Side-chain swaps in a minibinder against a YopX domain protein

The target was a YopX protein domain-containing protein from Trichococcus collinsii: MAYWHESKVMTLVDTIEFSEGGIRVSDGCAHTGWAGTDCTLRQYAELKDSHGKEIYEGAILEAVFELFDDELKTIMDAGVVVFKNCGFQVKTFDNHNETLYEWSWLSEELKVIGNIYENPELLPGAAE

The starting design was a 77-residue helical minibinder: PPEAEEAARNMEIAKFLSIVRMLLKRQLADGDNSPEAQEERAIGRDAVARKLPEAKNPEVRALLYEVRDLLAQLDAQ

Backbone model:
């Protein structure tokens, strides 16, 4: 998947070409250009949220964790999917790094609520 | 079947301990001594004390040791 900076459109990627000059990307339709300059590539994490939505790099996730001790304790958290240290991680809004696999396995509910390209208003630093 | 029930119980305990471990790692990284952080440490201490003496599953035992070690590191701060 690619986010096109000028048109502000998210598209599926059709082709990627690697060369000494860079990475050329096409959606097979109206969009073609250079990764980094014209578009940002979003890698698929090979995981889905609780509702079957595919999780890509740059996704904003909301998670519910349940901890049972004499009483039910519910923990709600949010973060951004990043690719770091050869794996997918969640950078939480409180600046912790956890693995995406950990969030997927441990959460009672995991939901894609947006992405950093189309929904920057959901990030804690985006306050007016 | 008894083996499937035991496996499900161990998975549930492992999930619980993994969440506790995640919370304690966050506290260690932040130097968090808030009342909420202390409550989470108490949950971890209680889990280790109650579950470690009877834990037989290797994965559950490993998680209990990790939680205990994190609590010791937090106490040393």
């Amino acid at each position: 998947m690619a986010y096109w900076h000028e048109s502000k459109v998210m598209t599926l990627v059709d082709t990627i070409e690697f060369s000494e000059g860079g990475i050329r990307v096409s959606d097979g339709c109206a969009h073609t250009g250079w990764a980094g300059t014209d578009c940002t590539l979003r890698q698929y994490a090979e995981l889905k949220d609780s509702h079957g939505k595919e999780i890509y790099e740059g996704a904003i996730l909301e998670a519910v964790f349940e901890l049972f001790d004499d009483e039910l304790k519910t923990i709600m958290d949010a973060g951004v999917v990043v690719f770091k240290n050869c794996g997918f991680q969640v950078k939480t809004f409180d600046n912790h790094n956890e693995t995406l696999y950990e969030w997927s396995w441990l959460s009672e509910e995991l939901k894609v609520i947006g992405n950093i390209y189309e929904n920057p208003e959901l990030l804690p630093g985006a306050a007016e | 079947p008894p083996e499937a029930e035991e496996a499900a119980r161990n998975m549930e305990i492992a999930k619980f301990l993994s969440i506790v471990r995640m919370l304690l790692k966050r506290q260690l990284a932040d130097g968090d001594n808030s009342p909420e952080a202390q409550e989470e440490r108490a949950i971890g201490r209680d889990a280790v004390a109650r579950k470690l003496p009877e834990a037989k599953n290797p994965e559950v035992r490993a998680l209990l040791y990790e939680v205990r070690d994190l609590l010791a590191q937090l106490d040393a701060q």

At the site, the binder's first helix lay across hydrophobic target residues, including Phe65, Leu67, Phe68, Ile75 and Leu106, and reached a polar patch formed by Asp77, His96 and Glu98. Its second helix ran past the target loop bearing Asp69. All structures and outcomes were computed rather than measured, so the effect of each swap is a prediction. Every candidate was made from the current lead, initially the starting design.

The first candidate combined K15M, L23A and R50E, and its predicted affinity stood far below that of the starting design. Binder Met15 lay against the target's Trp105 and Leu106 but could not keep the lysine's salt bridge to Glu108. Ala23 fell short of target Ile75, and Glu50 gave up the salt bridge to target Asp69. A new pairing of binder Arg21 with target Glu102 apparently could not cover these losses.

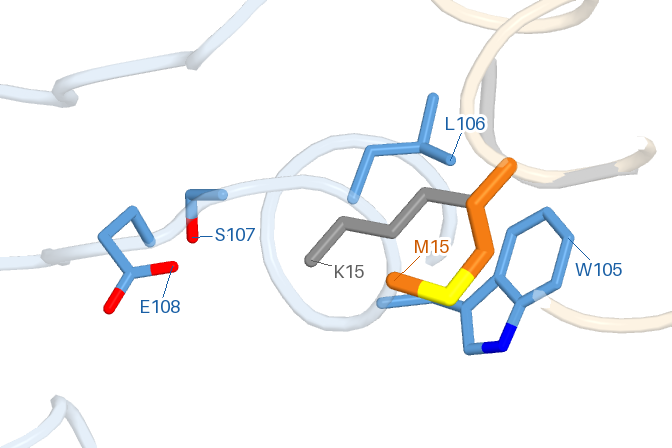
K15M near target Trp105, Leu106 and Glu108, with the old side chain in gray, the new one in orange and target residues in blue. Only one of the repeated predictions is pictured each time, with dashes for its possible hydrogen bonds; the discussion ignores those that don't recur across predictions.

Modelling placed I19F with L23I below the current lead. Binder Ile19 had sat against the target's Leu67 and Leu106, whereas the phenylalanine met Phe65, Leu67 and Ile75 and left Leu106. Binder Ile23 lost its hold on target Ile75, and Val20 came away from target Leu67. Both swaps preserved hydrophobicity, which suggests that shape mattered too.

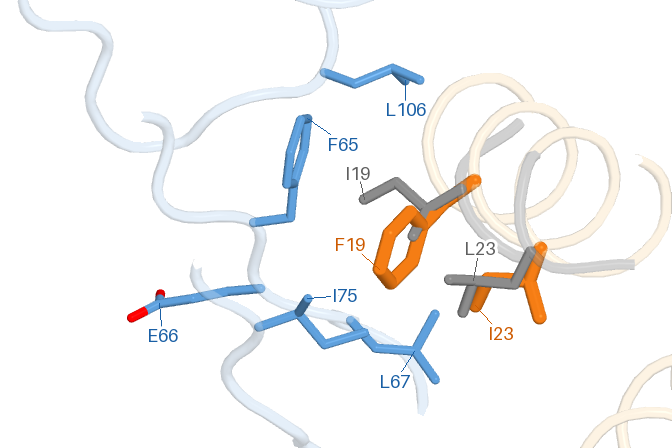
I19F and L23I among target Phe65, Leu67, Ile75 and Leu106.

In silico, the affinity of the S18G and E59Q candidate improved over the current lead. Binder Ser18 had rested on target Leu106, which the glycine only grazed. Binder Gln59 now brushed target Trp105, and Ala14 settled against that ring. Removing a side chain and a nearby charge may have let the helix approach the tryptophan more closely. Both swaps were carried forward in the new lead.

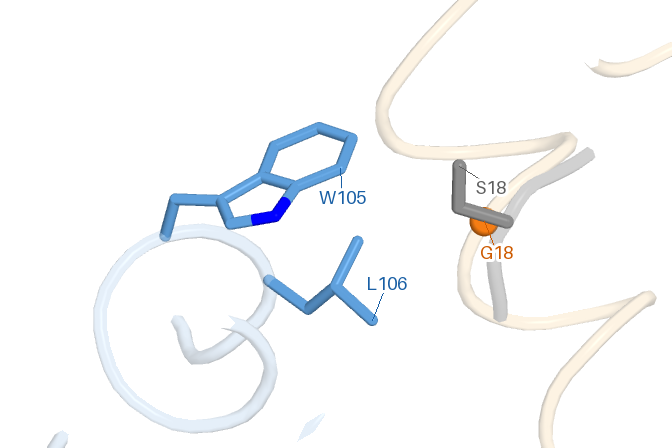
S18G beside target Trp105 and Leu106.

Together, M22Q, R26Q and D30Y were predicted to make a far poorer binder, with no reliable placement on the target. In the lead, binder Met22 touched the target's Phe65 and Glu98, Arg26 formed salt bridges with Asp77 and Glu98 while leaning on His96, and Asp30 hydrogen-bonded to His96. A neutral glutamine could not supply the arginine's charge, one plausible cause among three.

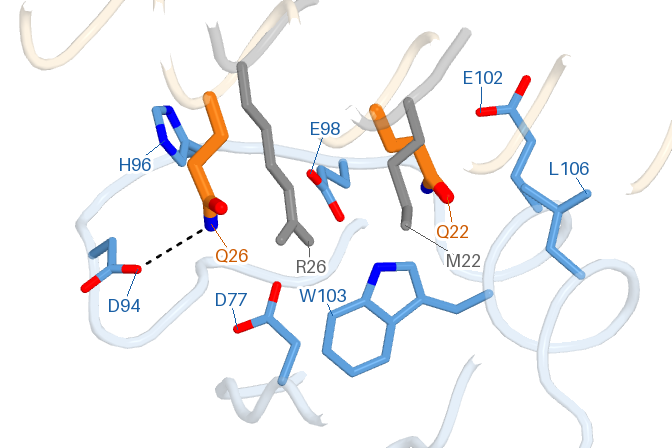
R26Q and M22Q near target Asp77, His96 and Glu98.

With F16T, M22T and R26Y, the binder was expected to hold the target much more loosely. The short threonines barely reached the target, Thr16 at Leu67 and Phe68 and Thr22 at Glu98 and Leu106. Binder Tyr26 kept contact with target His96 but lost both salt bridges. Binder Lys25 paired with target Glu98 instead, apparently too little compensation.

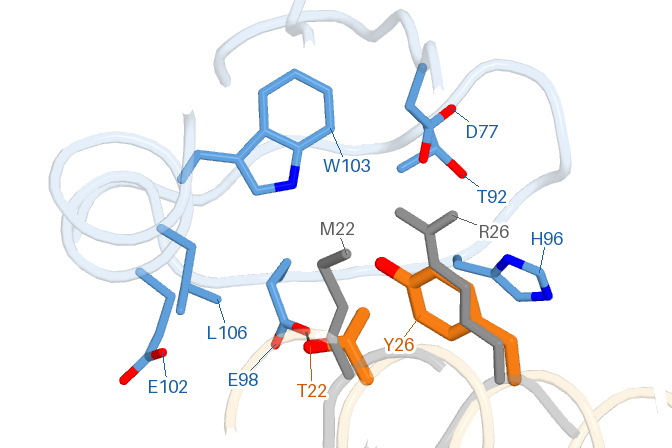
R26Y and M22T near target Asp77, His96, Glu98 and Leu106.

Predicted affinity after M11E and E12R stood far below that of the current lead, and the modelled complex was uncertain. Neither binder Met11 nor Glu12 had made a steady target contact in that lead, so the contacts did not explain the drop.

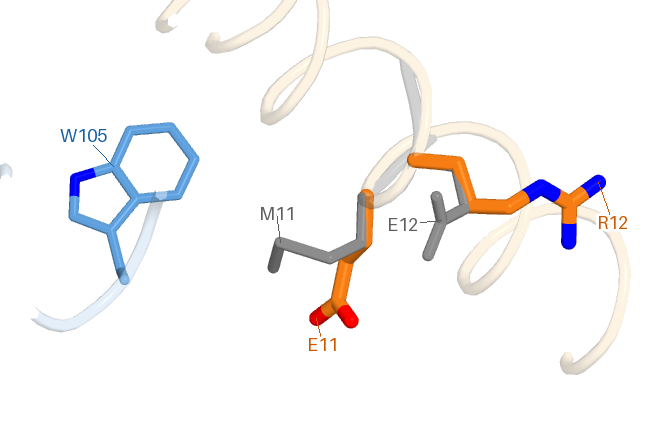
E12R and M11E near target Trp105, with the variant laid onto the earlier design's pose.

The calculations put G18M with E36T below the current lead. Binder Met18 pressed against the target's Trp105 and Leu106, and Lys15 also reached Trp105, but Ala14 lost its place on that ring. Binder Thr36 merely skimmed target Lys73, where the glutamate had formed a salt bridge. The methionine may have acted as a spacer, although the lost charge pair could also account for the result.

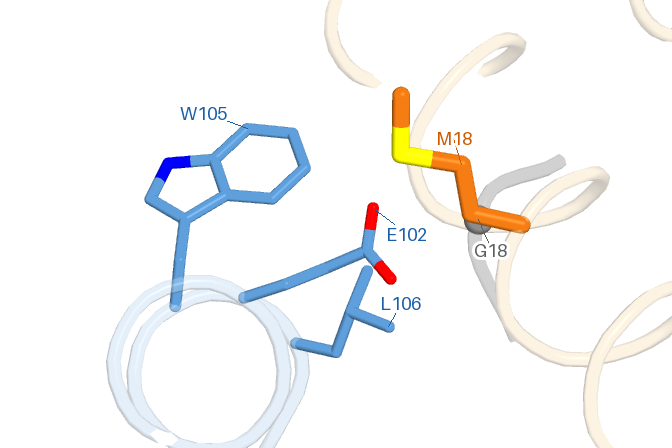
G18M beside target Glu102, Trp105 and Leu106.

For R26G with Q59M, computed affinity declined sharply, and no dependable binding arrangement emerged. Binder Gln59 had only brushed target Trp105, while Arg26 had engaged the target's Asp77, His96 and Glu98. Glycine offered nothing to that acidic patch and tends to loosen helices, making R26G the likelier cause.

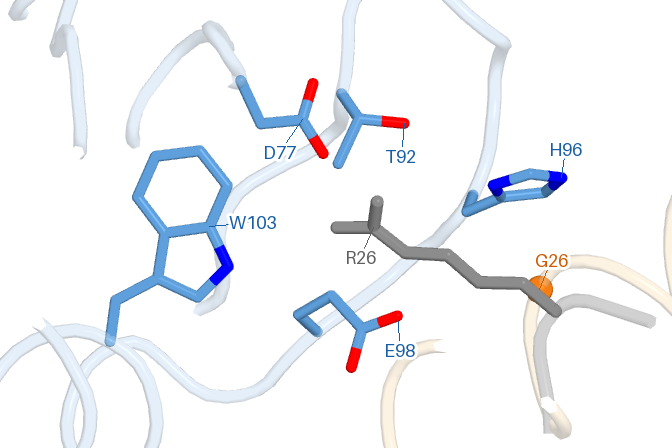
R26G opposite target Asp77, His96 and Glu98.

F16S, G18S and Q59E were predicted to leave a poorer binder. Binder Ser16 stayed against the target's Leu67 and Phe68 and hydrogen-bonded to the Phe68 backbone, while binder Leu17 and Ile43 also met Phe68. Ser18 returned to target Leu106, but Glu59 and Ala14 both left Trp105. Binder Lys15 lost its salt bridge to target Glu108, and Glu39 replaced Glu36 as a partner of target Lys73. Undoing the earlier swaps probably contributed, as may the loss of the aromatic ring.

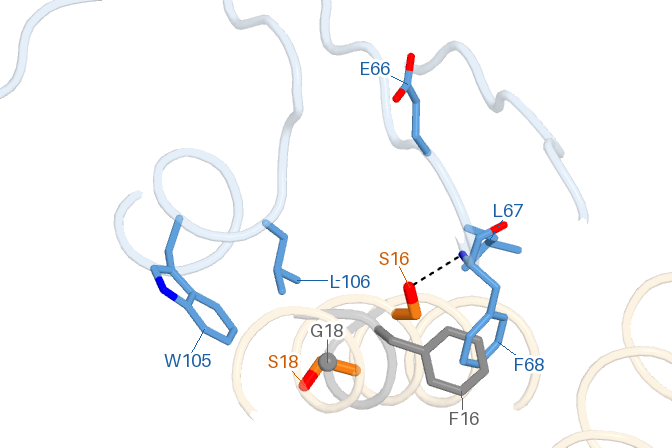
F16S and G18S near target Leu67, Phe68, Trp105 and Leu106.

Once I19F and V20I were introduced, modelled binding became much looser. Binder Phe19 spread across the target's Phe65, Glu66, Leu67 and Ile75 but again abandoned Leu106, while Ile20 met Leu67 more fully than valine had. Both candidates with Phe19 had now fallen behind, suggesting that the ring fitted poorly where isoleucine spanned Leu67 and Leu106.

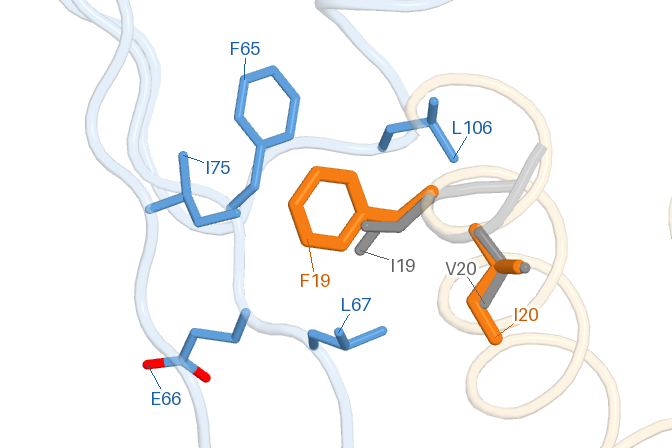
I19F and V20I among target Phe65, Leu67, Ile75 and Leu106.

After V20L, K25I and E40Y, predicted affinity stood above that of the current lead. Binder Leu20 nestled against target Leu67, which valine had scarcely reached, and position 25 made no steady contact before or after. Binder Tyr40 traded a salt bridge with target Lys73 for packing against it. Binder Ile43 joined in, and Glu39 took over the charge pairing from Glu36, while Leu23 lost target Ile75.

A lysine has a long hydrocarbon stem and a charged tip, and this arrangement plausibly suited both. No swap could be credited alone, and all three were carried forward in the new lead.

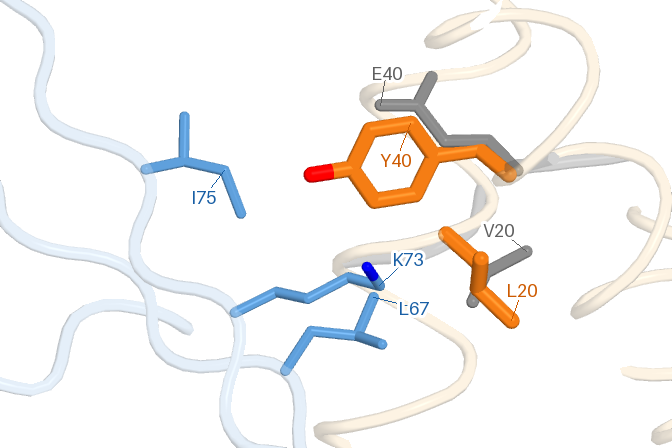
E40Y and V20L near target Leu67, Lys73 and Ile75.

The models placed M11A, L20A and I43A far below the current lead. Binder Met11, which in this lead lay on target Trp105, lost that contact as alanine, and both Ala20 and Ile19 parted from target Leu67. Binder Ala43 and Tyr40 turned to target Phe68, and Phe16 met Glu66, but target Lys73 lost its contacts with binder positions 39, 40 and 43. Trimming three hydrophobic side chains seemed to unsettle the wider interface.

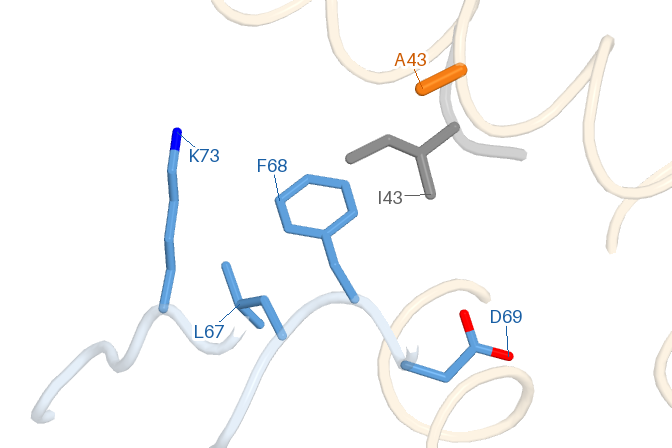
I43A near target Phe68, Asp69 and Lys73.

Computed affinity fell steeply with G18N, D30S and E39K. Binder Asn18 set a polar amide against the target's Trp105 and Leu106, and Ser30 lost the hydrogen bond to His96. Binder Lys39 removed a like-charge approach to target Glu71, but also the salt bridge to Lys73. Binder Leu23 regained target Ile75 as Leu20 left Leu67. The two lost polar interactions offered a plausible explanation.

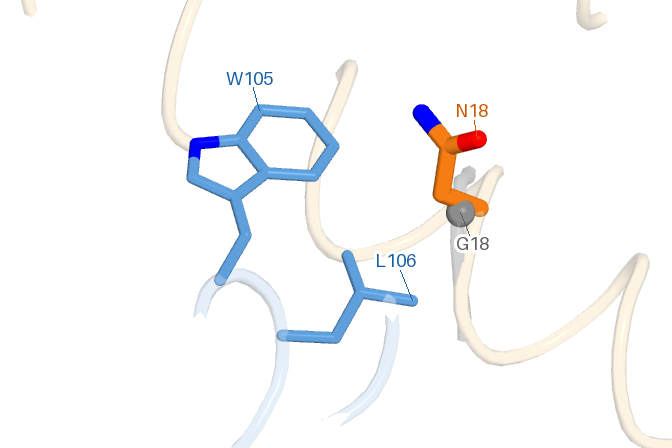
G18N beside target Trp105 and Leu106.

M22S, R26K and E39H were predicted to give a far weaker binder, whose position on the target was unresolved. The swaps replaced the binder's partners for target Phe65, for the acidic patch and for the charge of Lys73. Lys26 was still positive but lacked arginine's broad, flat group, which can engage two carboxylates. Charge alone may not have sufficed, though the other swaps clouded that reading.

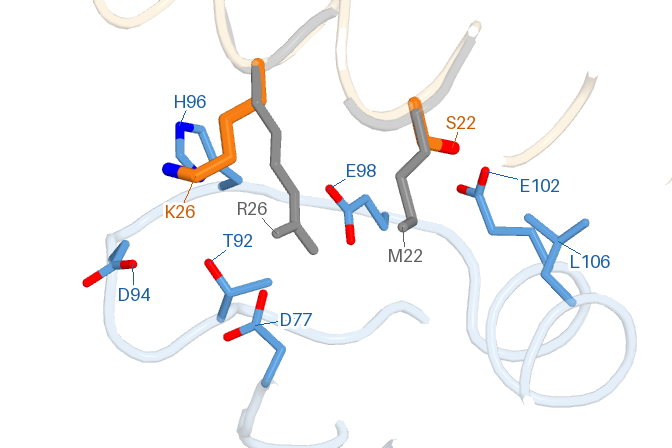
M22S and R26K near target Asp77, His96 and Glu98, with the variant laid onto the earlier design's pose.

With I19Q, R26Y and Y40W, the binder was expected to bind far more loosely, and no trustworthy complex was obtained. Binder Gln19 brought a polar group to the position that had faced the target's Phe65, Leu67 and Leu106, and Tyr26 again removed the charge opposite the acidic patch. Either might have been enough, so little could be learned about Trp40 as a partner for target Lys73.

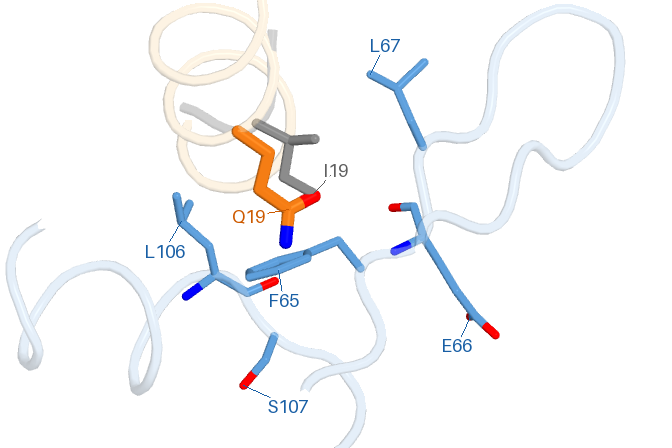
I19Q near target Phe65, Leu67 and Leu106, with the variant laid onto the earlier design's pose.

Predicted affinity after A14Y, K15Y and Y40E stood far below that of the current lead. Binder Tyr14 and Tyr15 both lay on target Trp105, but position 15 no longer touched Leu106. Binder Glu40 restored a salt bridge to target Lys73, while Ile43 lost contact with it. The two rings may have crowded the tryptophan, and the reversal at position 40 undid packing around the lysine.

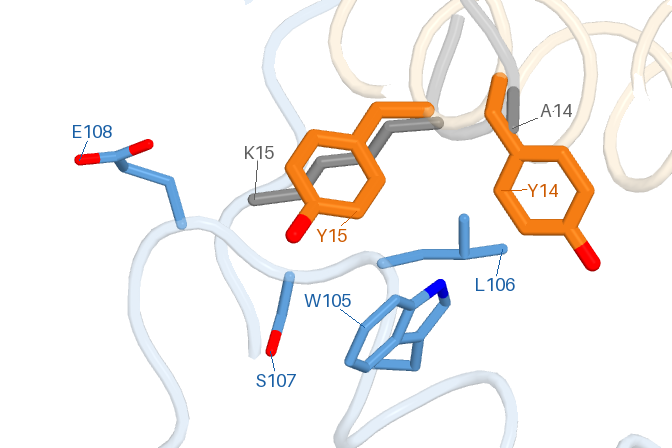
K15Y and A14Y near target Trp105, Leu106 and Glu108.

The best design overall carried S18G, V20L, K25I, E40Y and E59Q, and it was predicted to bind far better than the starting design, with a confidently modelled interface: PPEAEEAARNMEIAKFLGILRMLLIRQLADGDNSPEAQEYRAIGRDAVARKLPEAKNPQVRALLYEVRDLLAQLDAQ

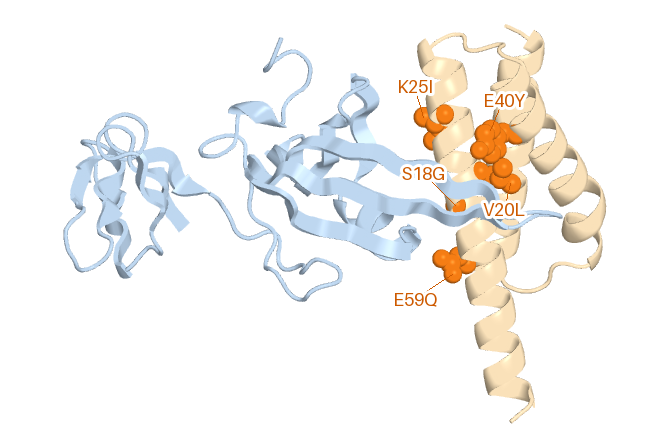
The final complex, with the target in pale blue, the binder in pale orange and the side chains that differ from the start as orange spheres.

Because swaps always came in groups, the preferences at single positions remained inferences. The predictions favored a hydrophobic face on the first helix, with binder Phe16, Ile19, Leu20 and Met22 covering the target's Phe65, Leu67, Phe68 and Leu106. They favored binder Arg26 against target Asp77 and Glu98, with Asp30 hydrogen-bonding to His96, and every candidate that replaced this arginine was predicted to be far worse. Around the target's Trp105 and Leu106, they favored binder Met11 and Lys15 alongside the small Ala14 and Gly18. At target Lys73, they favored packing from binder Tyr40 and Ile43 with a salt bridge from Glu39.

The predictions disfavored small or polar replacements on the hydrophobic face, phenylalanine at binder position 19, and added bulk at positions 14 and 18. New contacts often came with poorer predicted binding, so each was best judged alongside the contacts it displaced.